The target was an aminopeptidase, an enzyme that removes residues from the amino end of peptides, and the binder was a nanobody (VHH). The site was a largely helical surface, bordered by loops and strands, where charged side chains surrounded a small nonpolar patch.

Target sequence, possibly a single domain of the enzyme: MGDGRLDEGGAGGPAGDDDGAPDEGEVLDRIESVRLTPSEHQRVKDLVNGERMDRIRGHERRYLVVGAGGETGAGTRRDVVADLLDARTDPPAVAVRLEDFGLTPEEIRLWTRVFDVLCGRATHVVAVIEDFDGGYVWELGLLFAPSYREKLWVLKRRYPDGETERERFENGMAASHVELLLTGDRVREWVDADELRDAVDEIP

Starting nanobody: QLQLVESGGGLVQAGGSMRLSCAASGTFDINYMGWHRQAPGKQRELVAKIWEDIPIYDDSVKGRFTISRDNTKNTVYLQMNSLKVEDTAVYYCAAIVGDYPPETYWGQGTQVTVSS

Predicted complex (target, then binder):
């Protein structure tokens, strides 16, 4: 009995042999293969060639800060990290977040493409992780690309209460690939502002 | 249960200075505290927030306003210098307690009016 896959020119790709969680190459391929309308393509080109991207190119150290957004505690702590990195001098640094590029929630098809461009342009990607329950989990999935992992630093919140630690990090959505980001040599843990500041200081 | 009491508002001439304070009553695990403002006909917007000893400012007030916090009293201060007419608003103290879910508590607001 053959597989259930139909012969469809160009549409099927080689994806039929996956036997587990997607690897980073597959995540990137899906993103790069997302078909955009002509106006969506132009929108992305305008953003990646615009003044905000030009500002990034003008700095020797270019930080893309990933984490929770919005007016939340986690979003504030991510913003703290961005501000600390952006303030660095000698050599000049800039820190940006995906939302700095003005995409609307309805432009979700463009978010992953712009994120991919930012990862390519950044010298460092800094992930501020307090749980695996935030809207930024898809961004963490994209960071498995080998070239992006070489740039990745993880600032992981530690919860001294073991039950809380489990609730934040052991939910059913945490794929083994996302958890692997926490096992690298560039992972720093923090519990408070002093430790977060110290962790940021270790990022070159 | 958390109550936030603001003080320090009033009338000031452009170029002047003013200090707001906000005390949180009770013993709470306050994640961060901050100030928002709402001008007539506009939405409430962030002015400054502070997590532990690390401040974050809206771009419109950087260099002119300083937020600070006395953790022993759960009190946050906003020193406002070089005030402009566009700083005129009701200023609200905010505190965020917890993370999952976070709960936001607001003060009653204090009017700041900057005359030209």
């Amino acid at each position: 009995m053959g597989d259930g896959r139909l012969d469809e020119g160009g549409a099927g790709g080689p994806a039929g042999d996956d036997d587990g969680a997607p690897d980073e190459g597959e995540v990137l391929d899906r993103i790069e293969s997302v078909r955009l309308t002509p106006s969506e393509h132009q929108r992305v080109k305008d953003l990646v060639n615009g003044e905000r991207m030009d500002r990034i190119r003008g700095h020797e150290r270019r930080y893309l800060v990933v984490g929770a957004g919005g007016e939340t505690g986690a979003g504030t702590r991510r913003d703290v990290v961005a501000d600390l990195l952006d303030a660095r001098t000698d050599p000049p640094a800039v820190a940006v977040r995906l939302e700095d590029f003005g995409l609307t929630p309805e432009e979700i098809r463009l978010w992953t493409r712009v994120f991919d461009v930012l990862c390519g342009r950044a010298t460092h990607v800094v992930a501020v992780i307090e749980d695996f329950d935030g809207g930024y989990v898809w961004e963490l999935g994209l960071l498995f690309a080998p070239s992006y992992r070489e740039k990745l630093w993880v600032l992981k919140r530690r919860y001294p209460d073991g039950e809380t630690e489990r609730e934040r990090f052991e939910n059913g959505m945490a794929a083994s690939h996302v958890e692997l980001l926490l096992t690298g040599d560039r992972v720093r843990e923090w519990v408070d502002a002093d430790e977060l500041r110290d962790a940021v200081d270790e990022i070159p | 249960q958390l109550q936030l009491v603001e003080s320090g508002g009033g009338l000031v001439q452009a170029g002047g200075s003013m200090r707001l304070s906000c005390a949180a009553s009770g013993t709470f695990d306050i994640n961060y505290m901050g100030w928002h403002r709402q001008a007539p006909g506009k939405q409430r917007e962030l002015v400054a927030k502070i997590w532990e000893d690390i401040p974050i400012y809206d771009d419109s007030v950087k260099g002119r306003f300083t937020i600070s916090r006395d953790n022993t009293k759960n009190t946050v201060y906003l020193q406002m210098n070089s005030l402009k007419v566009e700083d005129t608003a009701v200023y609200y103290c905010a505190a965020i307690v917890g993370d999952y879910p976070p709960e936001t508590y607001w003060g009653q607001g204090t009017q700041v009016t900057v005359s030209s």

Numbering ran sequentially along each chain and did not follow an antibody scheme. In the starting model, the nanobody's CDR2 lay across the target helices bearing V80 and A193, CDR1 sat near target T72 to R77, and CDR3 reached target R77, R157 and R168. Each variant was made from the best design so far, called the parent. All structures and binding effects here were computed estimates, which only experiments could confirm.

## Variant 1: W51Y/E52D

In CDR2, W51 rested against target R77, W190, D192, A193 and L196, while its neighbour E52 touched target A193 and hydrogen-bonded to its backbone. Engineered into the parent, W51Y/E52D was predicted to loosen binding greatly, and the pair was dropped.

The variant could not be placed on the target with confidence. Tyrosine offers less surface than tryptophan, and aspartate has a shorter reach than glutamate, so either mutation could have spoiled the fit around target A193.

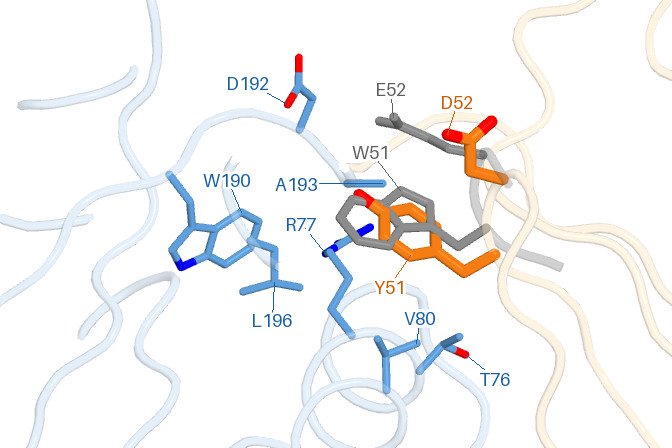
W51Y/E52D, with old side chains in gray, new ones in orange and target residues, including R77, W190 and A193, in blue. In every panel, a dashed line is a polar contact in that particular model; a bond that most other predictions lack is treated as absent in the text.

## Variant 2: Y100L

The change was Y100L, at a CDR3 tyrosine that leaned on target R168. The computed effect on the binder's hold was a looser grip, so the starting design remained the parent.

No reliable pose emerged to show what leucine touched. An aromatic ring can lie against the flat, charged end of an arginine, and the tyrosine hydroxyl can form hydrogen bonds. Losing these features may have been the cost.

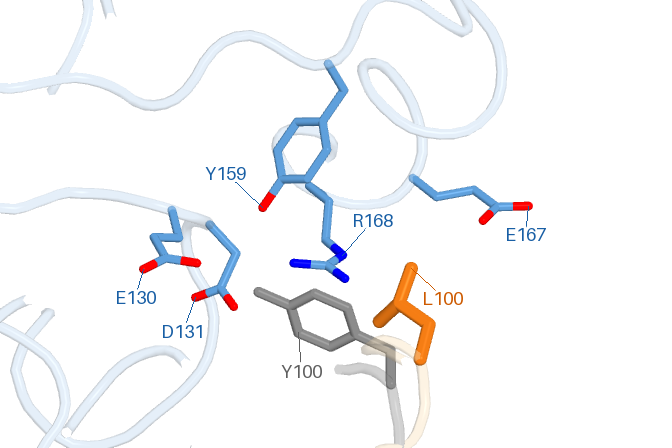
Y100L beside target E130, D131, Y159 and R168.

## Variant 3: K49Q/E52D

Binder K49, in CDR2, lay against target T76 and hydrogen-bonded to it, while binder E52 bonded to the backbone of target A193. Our calculations indicated that K49Q/E52D strongly disfavored complex formation, and neither mutation was kept.

The binding geometry was left uncertain. Glutamine removed a positive charge near target D79, a plausible penalty on an acidic stretch of surface. However, E52D was also present in variant 1 and could have contributed to both losses.

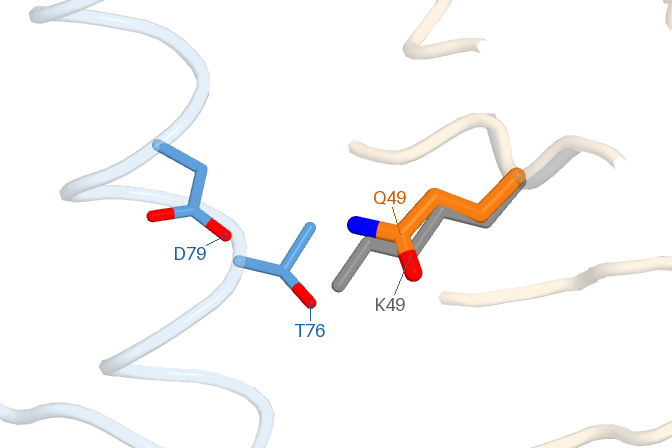
K49Q near target T76 and D79, with the variant laid onto the parent's pose.

## Variant 4: D99Y

D99Y replaced a CDR3 aspartate that formed salt bridges with target R77 and R157, although it also sat near the like charge of target E130. The predicted consequence was severely weakened binding, and D99 stayed.

Modelling gave no trustworthy arrangement of the complex. The likely explanation was that a small anion suited the neighbouring arginines, whereas tyrosine brought bulk and no charge to pair with them.

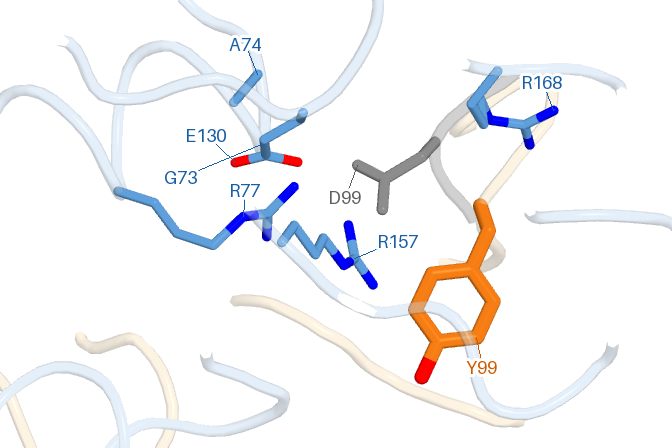
D99Y superimposed on the parent's pose, among target R77, E130, R157 and R168.

## Variant 5: N31V

In CDR1, N31 made a hydrogen bond to target R77. Introduced into the parent, the N31V mutation tightened predicted binding, and this variant became the new parent.

Valine only grazed target G73 and R77, but the adjacent binder residue Y32 gained a hydrogen bond to target E71. The branched side chain may have settled the loop in a way that helped its neighbour. Giving up a hydrogen bond need not be costly, since an exposed polar group can make similar bonds with water.

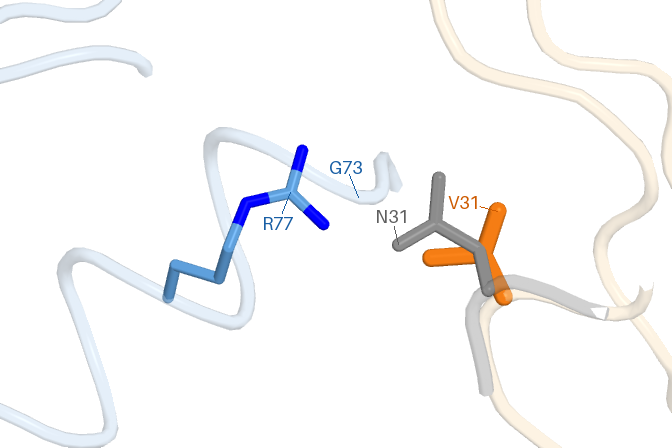
N31V next to target G73 and R77.

## Variant 6: Y100E

Here the change was Y100E. In the new parent, this CDR3 tyrosine lay against target R168 and also hydrogen-bonded to target E130. The modelled hold on the target became looser, and tyrosine was retained.

Glutamate still touched R168, but it lacked the bond to E130 and put a negative charge near target D131. An acid beside an arginine can look attractive, yet the surrounding carboxylates probably offset that attraction. As with leucine, loss of the ring may also have mattered.

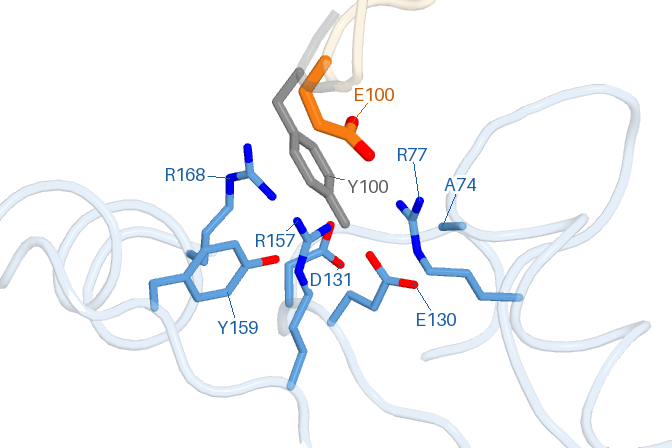
Y100E with target E130, D131, R157 and R168.

## Variant 7: I56V/Y100L

This variant combined I56V, at a CDR2 residue resting on target D79 and V80, with Y100L, at the tyrosine contacting target E130 and R168. By our calculations, the pair heavily disfavored complex formation, so the parent was unchanged.

V56 and L100 kept their packing partners, and the backbone of binder D99 gained a hydrogen bond to target R168. However, the bond to E130 disappeared, target E71 lost its hydrogen bond with binder Y32 and its salt bridge with binder K49, and binder P102 came away from target T72. Such scattered losses suggested a shift of the whole binder. Y100L had been unfavorable alone, making it a suspect, but this variant could not apportion the effect.

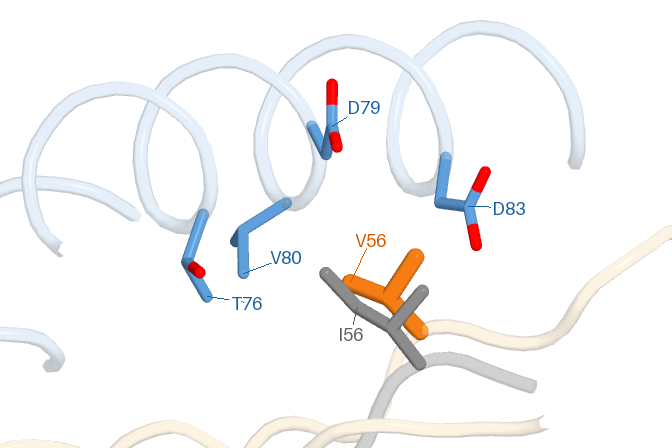
I56V facing target T76, D79, V80 and D83.

## Variant 8: I96V

I96V shortened a CDR3 isoleucine that made only glancing contact with target E71. Its computed consequence was greatly strengthened binding, and it joined N31V in the parent.

Valine likewise just brushed E71, so the contacts did not explain the gain. A smaller side chain might have let CDR3 sit more comfortably, but that remained conjecture.

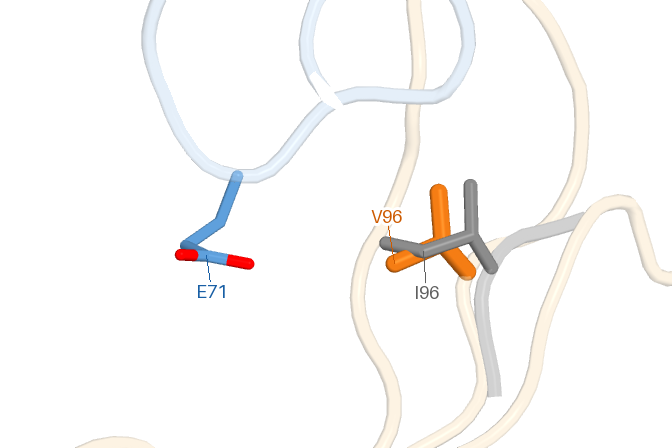
I96V and target E71.

## Variant 9: F28I

F28, in CDR1, had no persistent contact with the target. Built into the parent, the F28I mutation left predicted binding about the same and was not carried forward.

Isoleucine did not engage the target either. Exchanging one hydrophobic residue for another away from the interface apparently did little to the binding surface.

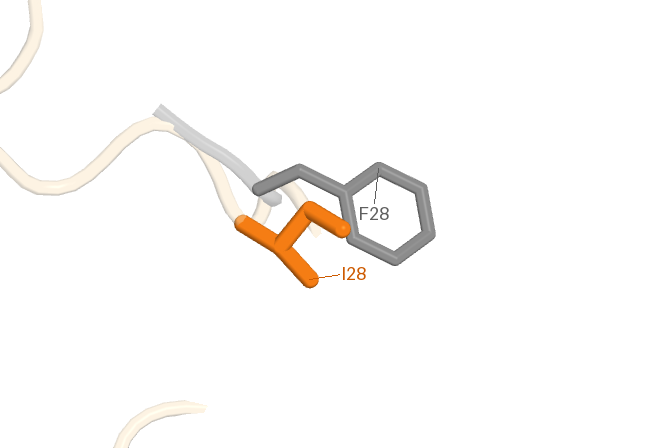
F28I, with no target residue near enough to be drawn.

## Variant 10: D99L

The change was D99L, at the CDR3 aspartate paired with target R77 and R157. The binder's hold was predicted to be far looser, and the mutation was discarded.

No dependable pose was found. Leucine is much closer to aspartate in size than tyrosine is, so this result pointed to lost charge more than to added bulk. Any relief of repulsion from target E130 seemed too small to compensate.

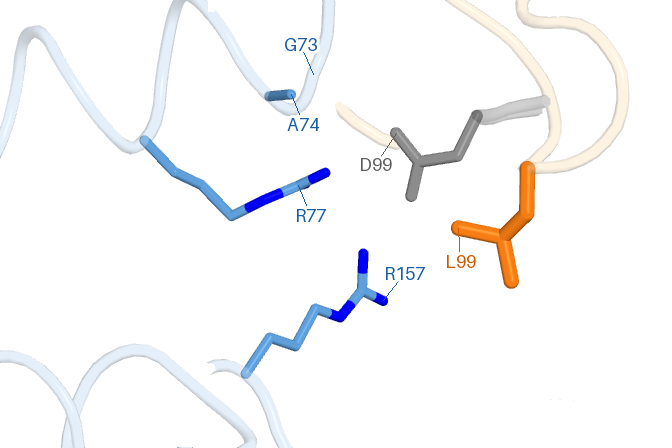
D99L overlaid on the parent's pose, near target G73, A74, R77 and R157.

## Variant 11: I54L/I56V

In CDR2, I54 packed against target V80, A193 and R197, and I56 against target T76, D79 and V80. The calculations indicated that I54L/I56V favored complex formation, and both mutations entered the parent.

L54 kept V80 and A193, while V56 kept D79 and V80. Binder E52 lost its hydrogen bond to the A193 backbone, but the backbone of binder Y57 gained one to target D83, and framework K62 formed a salt bridge with target D86. Reshaping the nonpolar pair may have let this edge of the nanobody approach the helix more closely.

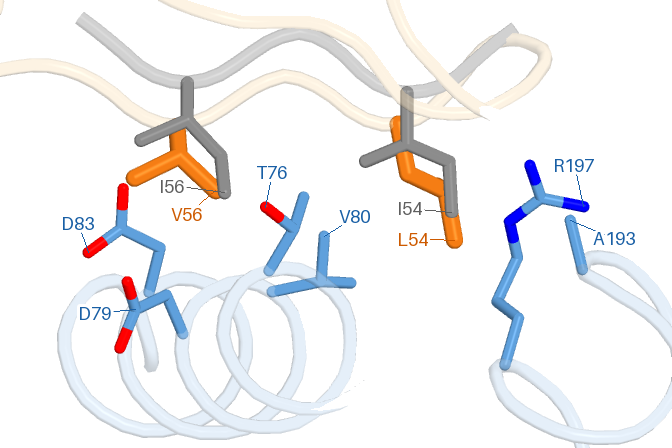
I54L/I56V against target D79, V80, D83, A193 and R197.

## Variant 12: V56I

V56I restored the original isoleucine where binder V56 touched target D79 and V80, leaving L54 in place. The modelled consequence was weakened binding, so valine stayed.

Isoleucine touched the same residues, and binder E52 regained its bond to target A193. However, binder Y57 lost its bond to target D83, and binder Y32 lost those to the backbone of target E71 and T72. This reversal isolated position 56: at least alongside L54, valine was preferred, perhaps because the extra methyl group hindered close seating.

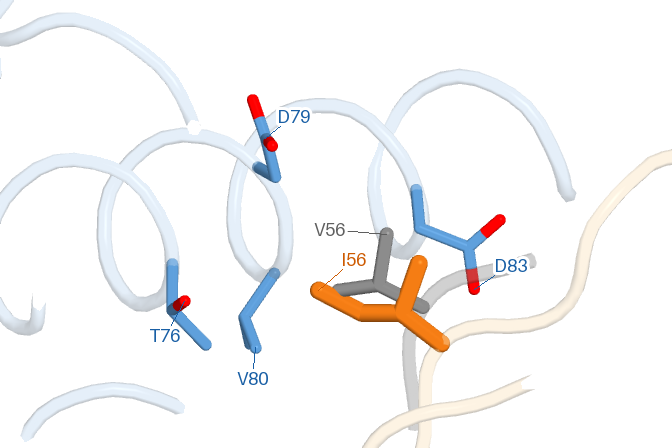
V56I beside target T76, D79, V80 and D83.

## Variant 13: Y32Q/V56R

Y32, in CDR1, hydrogen-bonded to target E71 and T72 and lay over T72, G73 and T76, while binder V56 sat on target D79 and V80. Engineered into the parent, Y32Q/V56R sharply loosened computed binding and was set aside.

Q32 bonded to target T76 and the E71 backbone but no longer covered T72 and G73. R56 formed salt bridges with target D79 and D83, though near the like charge of target R97. Meanwhile, binder K49 lost its bridge to D79, and binder Y57 and K62 lost their links to D83. Arginine may merely have taken over partners that were already engaged, and new contacts from binder K49 and E52 apparently did not make up the difference. Either mutation could have dominated.

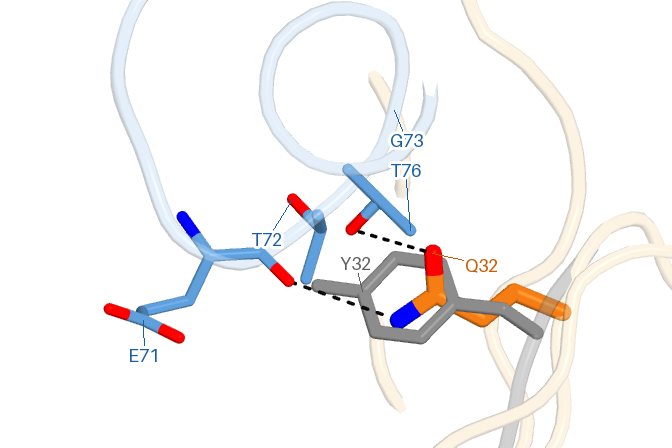
Y32Q with target E71, T72, G73 and T76.

## Variant 14: D53N

The change was D53N, at a CDR2 aspartate that formed a salt bridge with target R197. The predicted hold was neither appreciably tighter nor looser, and the parent kept D53.

Asparagine gave up the bridge and only skimmed target A193 and D194. The bridge may have been worth little, or removing a negative charge near D194 may have repaid its loss.

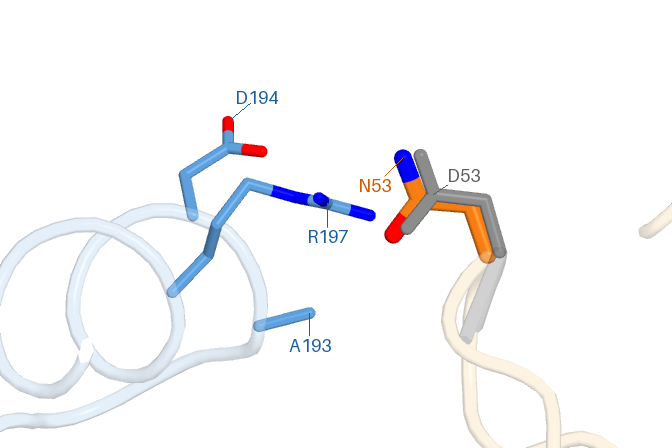
D53N near target A193, D194 and R197.

## Variant 15: K49Y/D99Q

In this parent, K49 of CDR2 bridged to target E71 and D79 and hydrogen-bonded to T76, while D99 of CDR3 paired with target R77 and R157. Our calculations indicated that K49Y/D99Q strongly disfavored complex formation, and the parent stood.

The model could not settle on a bound position. Both mutations removed charges that complemented the target, which fitted the earlier losses at these positions, although their separate effects were unresolved.

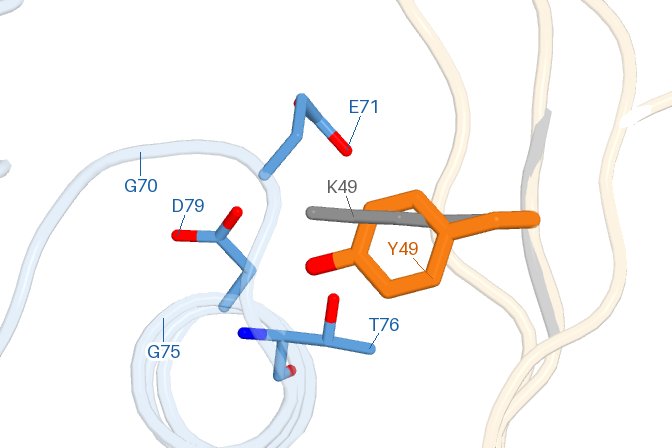
K49Y placed on the parent's pose, with target E71, T76 and D79.

## What the predictions favored

The best design was variant 11, which carried N31V/I54L/I56V/I96V and was predicted to bind far better than the start, with a confidently modelled interface.

Final nanobody: QLQLVESGGGLVQAGGSMRLSCAASGTFDIVYMGWHRQAPGKQRELVAKIWEDLPVYDDSVKGRFTISRDNTKNTVYLQMNSLKVEDTAVYYCAAVVGDYPPETYWGQGTQVTVSS

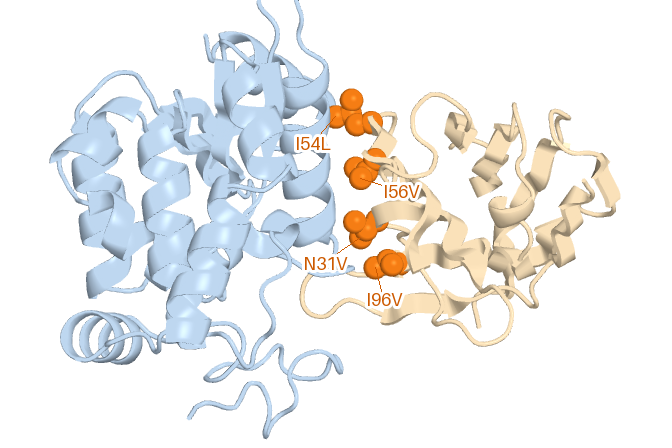
The final complex, with the target pale blue, the binder pale orange and side chains that differ from the start as orange spheres.

The predictions favored a binder that matched the target's charges locally. The clearest case was aspartate at binder position 99, facing target R77 and R157. Tyrosine at 100 was preferred over leucine or glutamate, probably because it could both lie against target R168 and hydrogen-bond to nearby acids. Binder K49 and the aromatic Y32 and W51 also appeared to carry the interface, though each was only mutated alongside another residue.

Predicted gains came from modest aliphatic side chains: valine at binder positions 31 and 96, at the margin of contact, and leucine at 54 together with valine at 56, over target V80. Positions 28 and 53 tolerated the mutations tried. The changes to avoid were neutralizing binder D99, replacing Y100 and enlarging V56, and, less certainly, removing the charge of K49, shortening E52 or reducing the aromatic surface at 32 and 51.